# Side-chain changes in a minibinder against NifU

The target is the nitrogen fixation protein NifU from Ureaplasma.

Target sequence: MALSKDPLVLRSIIMEHYERPKYKLNQQQIEQLANHLTKHNKTESCIDDITIHLILENEMIKEVYFSGTGCAIATSSTDIICSSVLNSSIDQALNIIDNYLKMVSGDQYSEDHLNELIAFYNVKNQPNRIKCATIGIKTLKECLIDGR

Starting binder sequence: NFDIFRMARELLNNPDENLVERFRQQLREMIREHRRGESGLNREEFIALLREFLDFVADFFIDDPELFNRLEAVFEEVMREAEQ

Computed backbone of the complex, before any changes:
Amino acid sequence: MALSKDPLVLRSIIMEHYERPKYKLNQQQIEQLANHLTKHNKTESCIDDITIHLILENEMIKEVYFSGTGCAIATSSTDIICSSVLNSSIDQALNIIDNYLKMVSGDQYSEDHLNELIAFYNVKNQPNRIKCATIGIKTLKECLIDGR
Amino acid sequence: NFDIFRMARELLNNPDENLVERFRQQLREMIREHRRGESGLNREEFIALLREFLDFVADFFIDDPELFNRLEAVFEEVMREAEQ
């Protein structure tokens, strides 16, 4: 079922995932996690500094979170991708990620399984925002590949 | 004292044809508060806050680059007026 591309709906999605992220952990919560996989990325040219925390079981994503700092685009896109891949297989998660990356780069993509990630459909027309829209998602991809 | 997230939310929750004008009036009000000494910021800190507010609002209009260009133009206009 395709999500509406009404600007009000899309902006609301970004705001809710920035204001009340469900998968963002603070330091105390990180310290309470069981032994887990991590991957970290940051750039010196922006505030984005994202760490992914991943627990895999039988190539299924059992727990996925992020921590760090990010602009509204980085934070919201990372929170949404965590929600999207939770309880999926690594292969299913990688398909969602690769399709999202096609969307934001302006390549041909399918809206299937993107759901709230559609909020970023027009980022291809703002090239200076593409790094923000991809840093968390690429970090998750790296973490999943390492966890195979 | 400026809560740029709350101010951005107010802009986004009332998206109408006058969004650009509401942004202009928000900036003018922030400048008036600063001039009254109510911000607690020096000039450089206040200018940086205004830039941060524009950048933060812009993240929520990633779907509409033309609207962002209008917001940026208004920001620059208000900043020039304030320096006179």

All structures and binding changes described here are computed predictions rather than measurements.

Step 1. The binder mutation Asp55→Gln, in helix 3, is predicted to strengthen binding greatly. Both side chains only graze target Arg129, but the backbone of binder Ala58 gains a hydrogen bond to that arginine, and binder Asp63 now rests against target Arg11. Removing a negative charge may help the neighboring segment settle, though the contacts of residue 55 itself do not explain so large an effect. This variant becomes the running best.

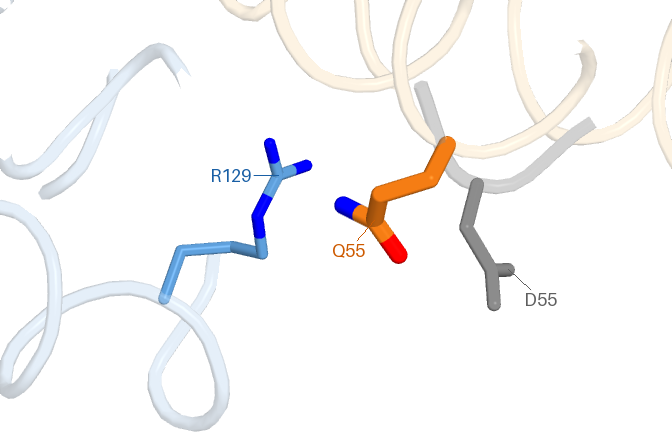
Asp55→Gln beside target Arg129, with the old side chain in gray, the new one in orange and the target in blue. Dashes in these pictures mark polar contacts in a single prediction; the discussion ignores those that don't recur across predictions.

Step 2. Asp59→Trp in helix 3 and Pro65→Thr in helix 4 give a far poorer predicted binder. In the running best, Asp59 forms a salt bridge with target Arg129, hydrogen-bonds to the backbone of target Ala72 and touches target Ile73, while Pro65 lies against target Gln126. The variant cannot be placed reliably on NifU. Exchanging a small, paired charge for a bulky ring is a plausible cause, but the proline's loss may contribute. Neither mutation is kept.

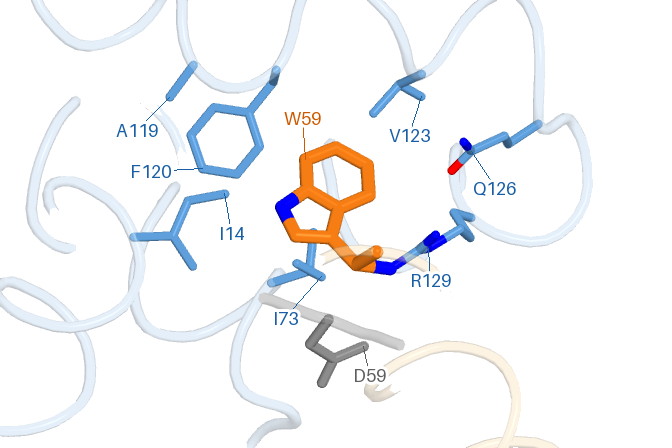
Asp59→Trp among target Ile14, Ile73, Ala119, Phe120, Val123, Gln126 and Arg129.

Step 3. With Phe61→Trp in helix 3 and Ile62→Leu in the following loop, predicted affinity is lower. Residue 61 still meets target Arg11. Leu62 retains target Ile73 and Val123 but trades Arg129 for Phe120, and binder Asp63 loses its backbone hydrogen bond to target Asn122. The larger ring or the altered branching may shift the loop, and the running best stands.

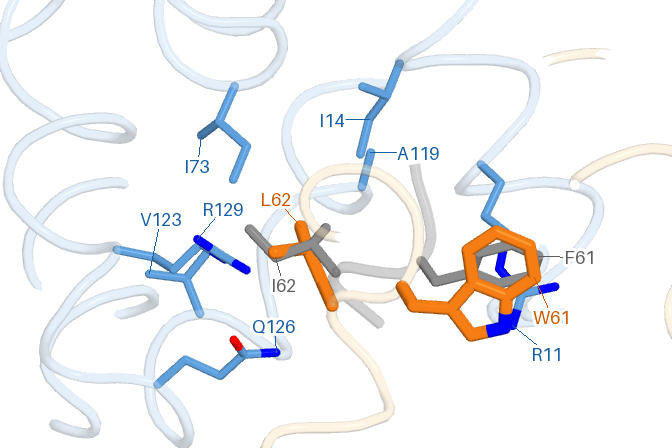
Phe61→Trp and Ile62→Leu with target residues including Arg11, Ile73, Val123 and Arg129.

Step 4. Two helix 3 mutations, Phe56→Val and Asp59→Asn, are predicted to destabilize the complex severely. No dependable arrangement emerges, so any explanation rests on the old contacts. Valine has less reach than the phenylalanine that touches target Tyr18, and neutral asparagine cannot form a salt bridge with target Arg129. Either loss could matter, and both mutations are dropped.

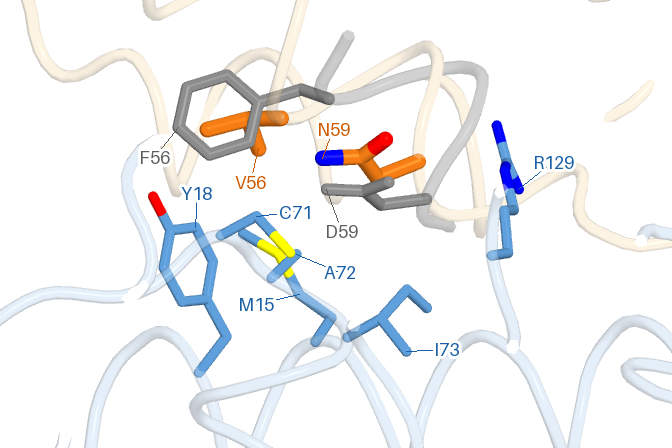
Phe56→Val and Asp59→Asn near target Met15, Tyr18, Cys71, Ala72, Ile73 and Arg129.

Step 5. Asn13→Phe in helix 1 accompanies Asp63→Ser in the loop, and the predicted effect is negative. Phe13 makes fuller contact with target Met15 than asparagine does. Ser63 keeps the backbone hydrogen bond to target Asn122 and touches target Leu10, but gives up the salt bridge to target Arg11. The added nonpolar contact may be too little to offset that lost charge pair. The pair is set aside.

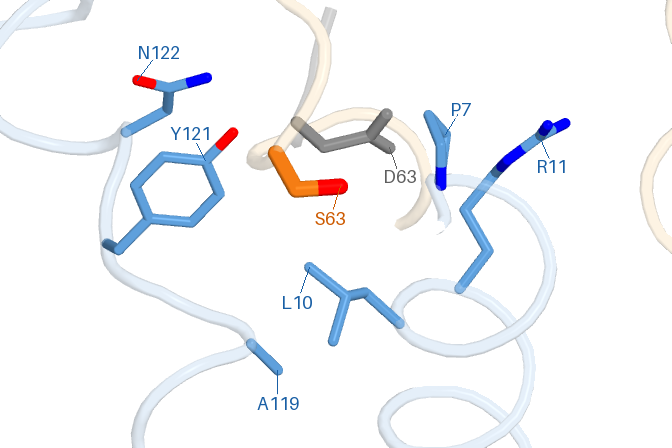
Asp63→Ser with target Pro7, Leu10, Arg11, Ala119, Tyr121 and Asn122.

Step 6. Asp63→Leu, made alone, is predicted to weaken binding sharply. Leucine resembles aspartate in shape but offers no charge to target Arg11, and the binder's position on NifU becomes uncertain. This suggests that the loop site suits an acidic group much better than a hydrocarbon. Asp63 stays.

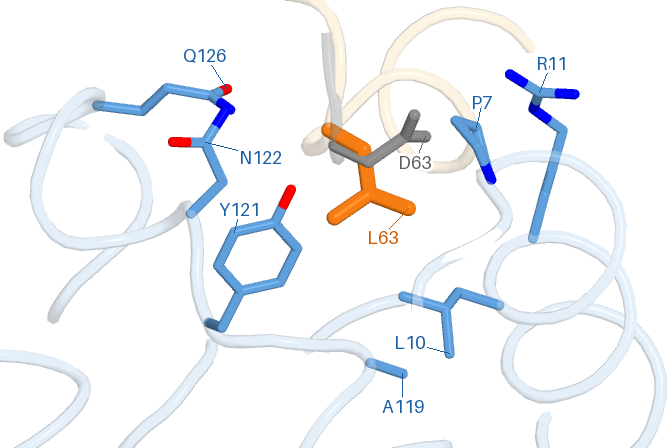
Asp63→Leu with target residues including Pro7, Leu10, Arg11 and Asn122.

Step 7. Combining Leu12→Met in helix 1 with Asp59→Glu yields a poorer predicted binder. Met12 touches target Arg11 and Met15, as leucine does. Glu59 keeps the hydrogen bond to target Ala72 and reaches target Cys71, but target Arg129 loses both this salt bridge and its hydrogen bond to binder Ala58. The extra methylene probably carries the charge out of position. The running best is unchanged.

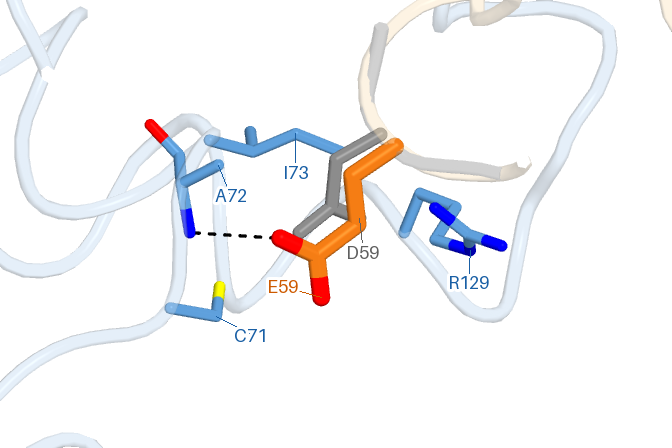
Asp59→Glu beside target Cys71, Ala72, Ile73 and Arg129.

Step 8. Phe5→His and Asn13→Leu, both in helix 1, make predicted affinity much lower. Phe5 lies across target Met15, Tyr18 and Glu19, whereas Asn13 scarcely reaches Met15. A smaller, more polar ring at position 5 may cover that patch poorly, but with paired mutations and no trustworthy model of the complex, the cause remains open. Neither is retained.

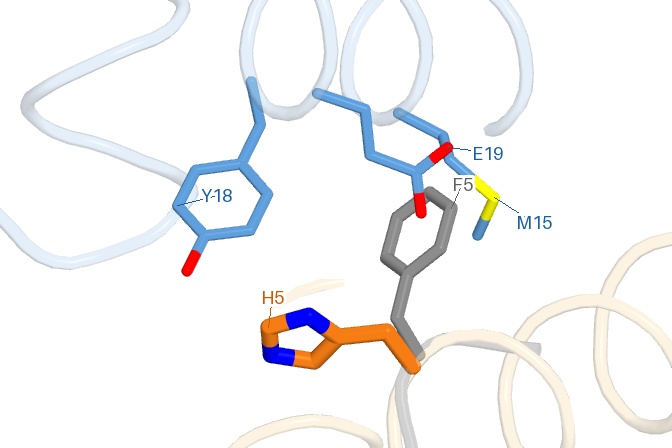
Phe5→His against target Met15, Tyr18 and Glu19.

Step 9. Leu12→Met, this time with Phe56→Leu, is predicted to stabilize the complex. Both positions keep their target partners, Arg11 and Met15 for residue 12 and Tyr18 for residue 56, and binder Phe60 now also reaches Tyr18. A flexible methionine and a smaller leucine may let the nonpolar surfaces fit more closely, although their contributions cannot be separated. Both enter the running best.

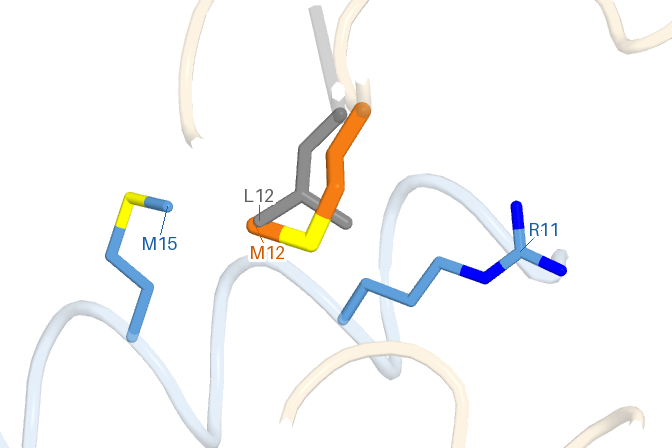
Leu12→Met next to target Arg11 and Met15.

Step 10. For Arg9→Val in helix 1 with Leu27→Gly in helix 2, the predicted effect is positive. Valine forfeits a salt bridge with target Glu19 but also removes a positive charge near target Arg20. Residue 27 has no persistent contact with NifU in either form. Elsewhere, binder Ile62, Asp63 and Pro65 gain contacts with target Gln126, Pro7 and Asn122 respectively, while binder Asp59 leaves target Ala72. These mixed changes offer no clear explanation. Both mutations are carried forward.

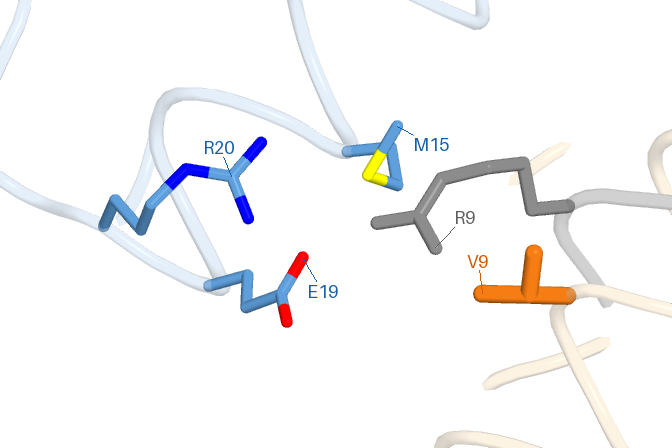
Arg9→Val near target Met15, Glu19 and Arg20.

Step 11. Leu56→Asp and Phe61→Ile, in helix 3, produce a much poorer predicted binder. The variant has no well-defined placement on the target. Aspartate would put a charge where leucine covers target Tyr18, probably at a cost in lost hydration, and isoleucine would remove the flat ring that lies against target Arg11. Both are discarded.

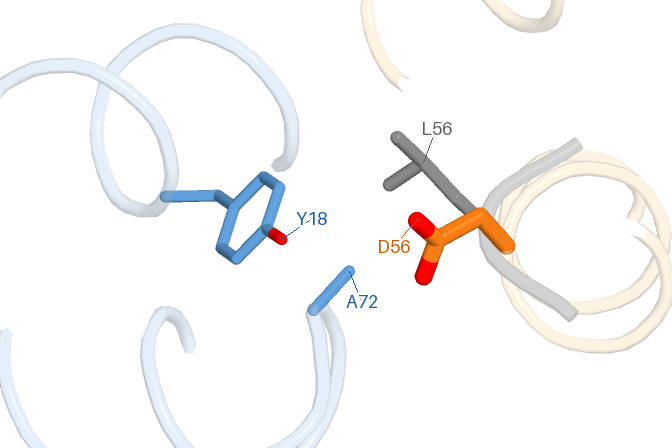
Leu56→Asp with target Tyr18 and Ala72.

Step 12. Phe60→Tyr in helix 3 and Phe68→His in helix 4 are predicted to weaken binding. Residue 60 stays on target Met15 but moves from Ile14 to Arg11, perhaps because its new hydroxyl suits the nonpolar site poorly. His68 keeps target Gln126 and Arg129 and adds a hydrogen bond to the former, yet binder Glu72 loses its salt bridge to the latter. The running best keeps both phenylalanines.

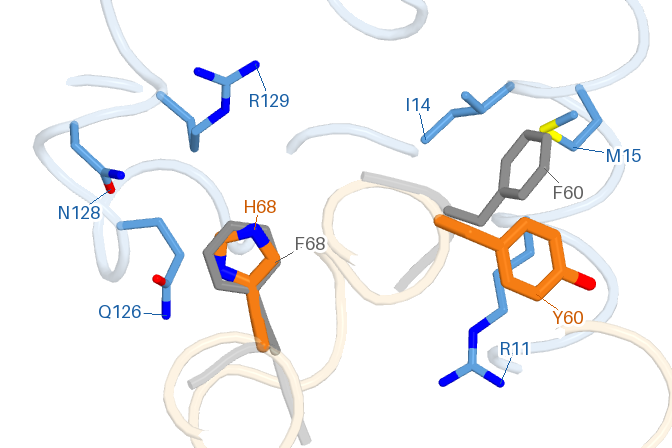
Phe60→Tyr and Phe68→His with target Arg11, Ile14, Met15, Gln126, Asn128 and Arg129.

Step 13. After Gln55→Tyr and Phe68→Trp, predicted affinity is lower. Both larger side chains keep their target partners, Arg129 for residue 55 and Gln126 and Arg129 for residue 68. However, the salt bridge from binder Glu72 to Arg129 disappears, as does the contact of binder Met12 with target Arg11. Extra bulk around Arg129 may disturb its pairing, and the variant is not adopted.

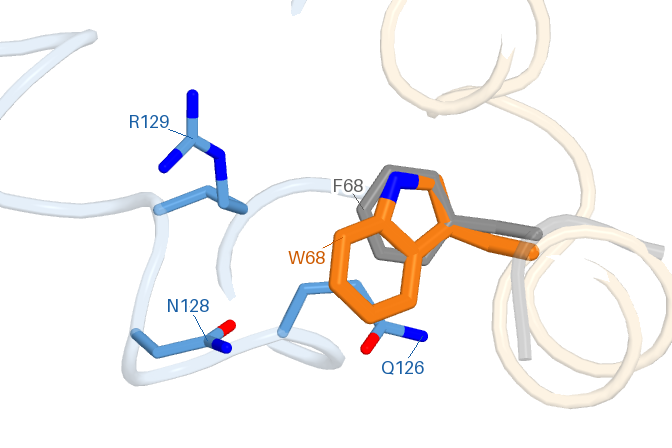
Phe68→Trp beside target Gln126, Asn128 and Arg129.

Step 14. Asp59→Asn on its own has a strongly negative predicted effect. Asparagine still touches target Ile73, but the salt bridge with target Arg129 becomes an ordinary hydrogen bond, and binder Glu72 loses its hydrogen bond to target Asn128. Because the two side chains are nearly the same size, the comparison points to the charge as the important feature. Asp59 remains.

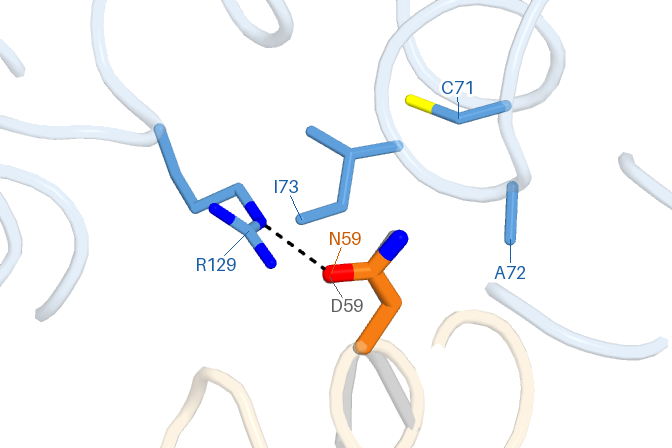
Asp59→Asn among target Cys71, Ala72, Ile73 and Arg129.

Step 15. Val9→Arg together with Phe60→Leu gives a better predicted binder. Arg9 restores the salt bridge to target Glu19, despite again lying near target Arg20, and Leu60 holds the contacts with target Ile14 and Met15. Binder Met12 now reaches target Ser12, and new hydrogen bonds join binder Glu52 to target Tyr18 and the backbone of binder Pro65 to target Gln126. The gain may come from the charge pair, a closer fit around leucine, or both. This variant becomes the running best.

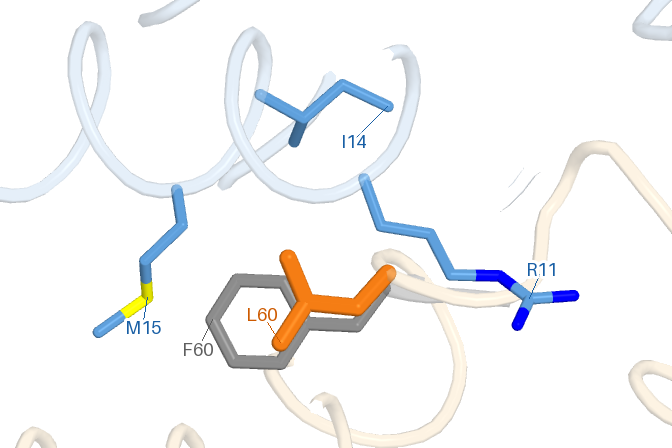
Phe60→Leu against target Arg11, Ile14 and Met15.

Step 16. Leu60→Tyr with Ile62→Leu is predicted to destabilize the complex greatly. As in step 12, Tyr60 leaves target Ile14 for Arg11. Leu62 keeps the packing partners of isoleucine, but, as in step 3, binder Asp63 loses its backbone hydrogen bond to target Asn122. The recurring patterns suggest that each mutation carries a cost, though neither is tested alone. Both are rejected.

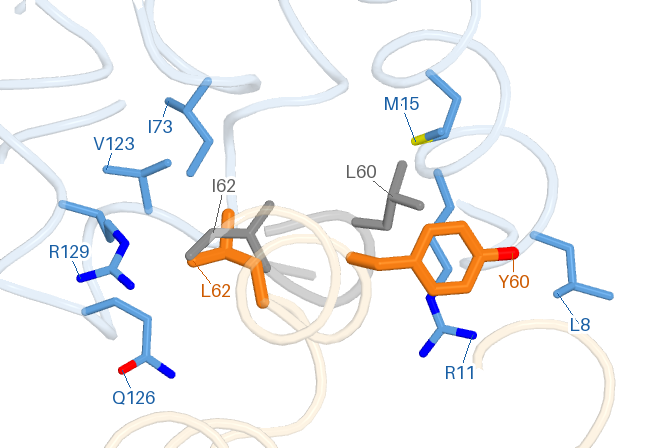
Leu60→Tyr and Ile62→Leu with target residues including Arg11, Met15, Ile73, Val123 and Gln126.

The best design overall is that of step 15. It differs from the start by Leu12→Met, Leu27→Gly, Asp55→Gln, Phe56→Leu and Phe60→Leu, and its predicted affinity is far higher.

Final binder sequence: NFDIFRMARELMNNPDENLVERFRQQGREMIREHRRGESGLNREEFIALLREFLQLVADLFIDDPELFNRLEAVFEEVMREAEQ

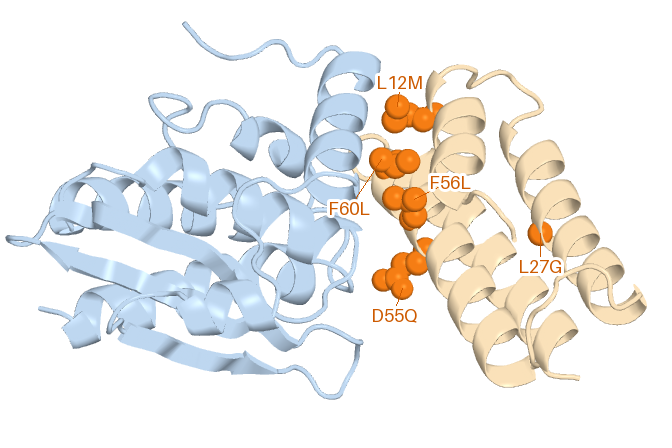
The final complex, with the target in pale blue, the binder in pale orange and the side chains that differ from the start as orange spheres.

Against this target, the predictions favor acidic side chains paired with two NifU arginines. Single mutations give the clearest support to binder Asp59, facing target Arg129, and binder Asp63, facing target Arg11. Binder Glu72 also pairs with Arg129. Placement matters, since neutral glutamine is strongly preferred to aspartate at binder position 55, at the edge of that same arginine.

They also favor nonpolar cover for the target helix bearing Ile14, Met15 and Tyr18, supplied by binder Phe5, Met12, Leu56 and Leu60, with binder Phe61 against target Arg11. Binder Ile62 fits against target Ile73 and Val123, and binder Pro65 and Phe68 meet the loop around target Gln126. These preferences are less certain because they rest on paired mutations, and the best residue at binder position 9 is unresolved. In the binder, the predictions argue against removing the charge at 59 or 63 and, more tentatively, against a longer acid at 59, polar groups at 5, 56 or 60, leucine at 62, and bulkier rings at 55, 61 or 68.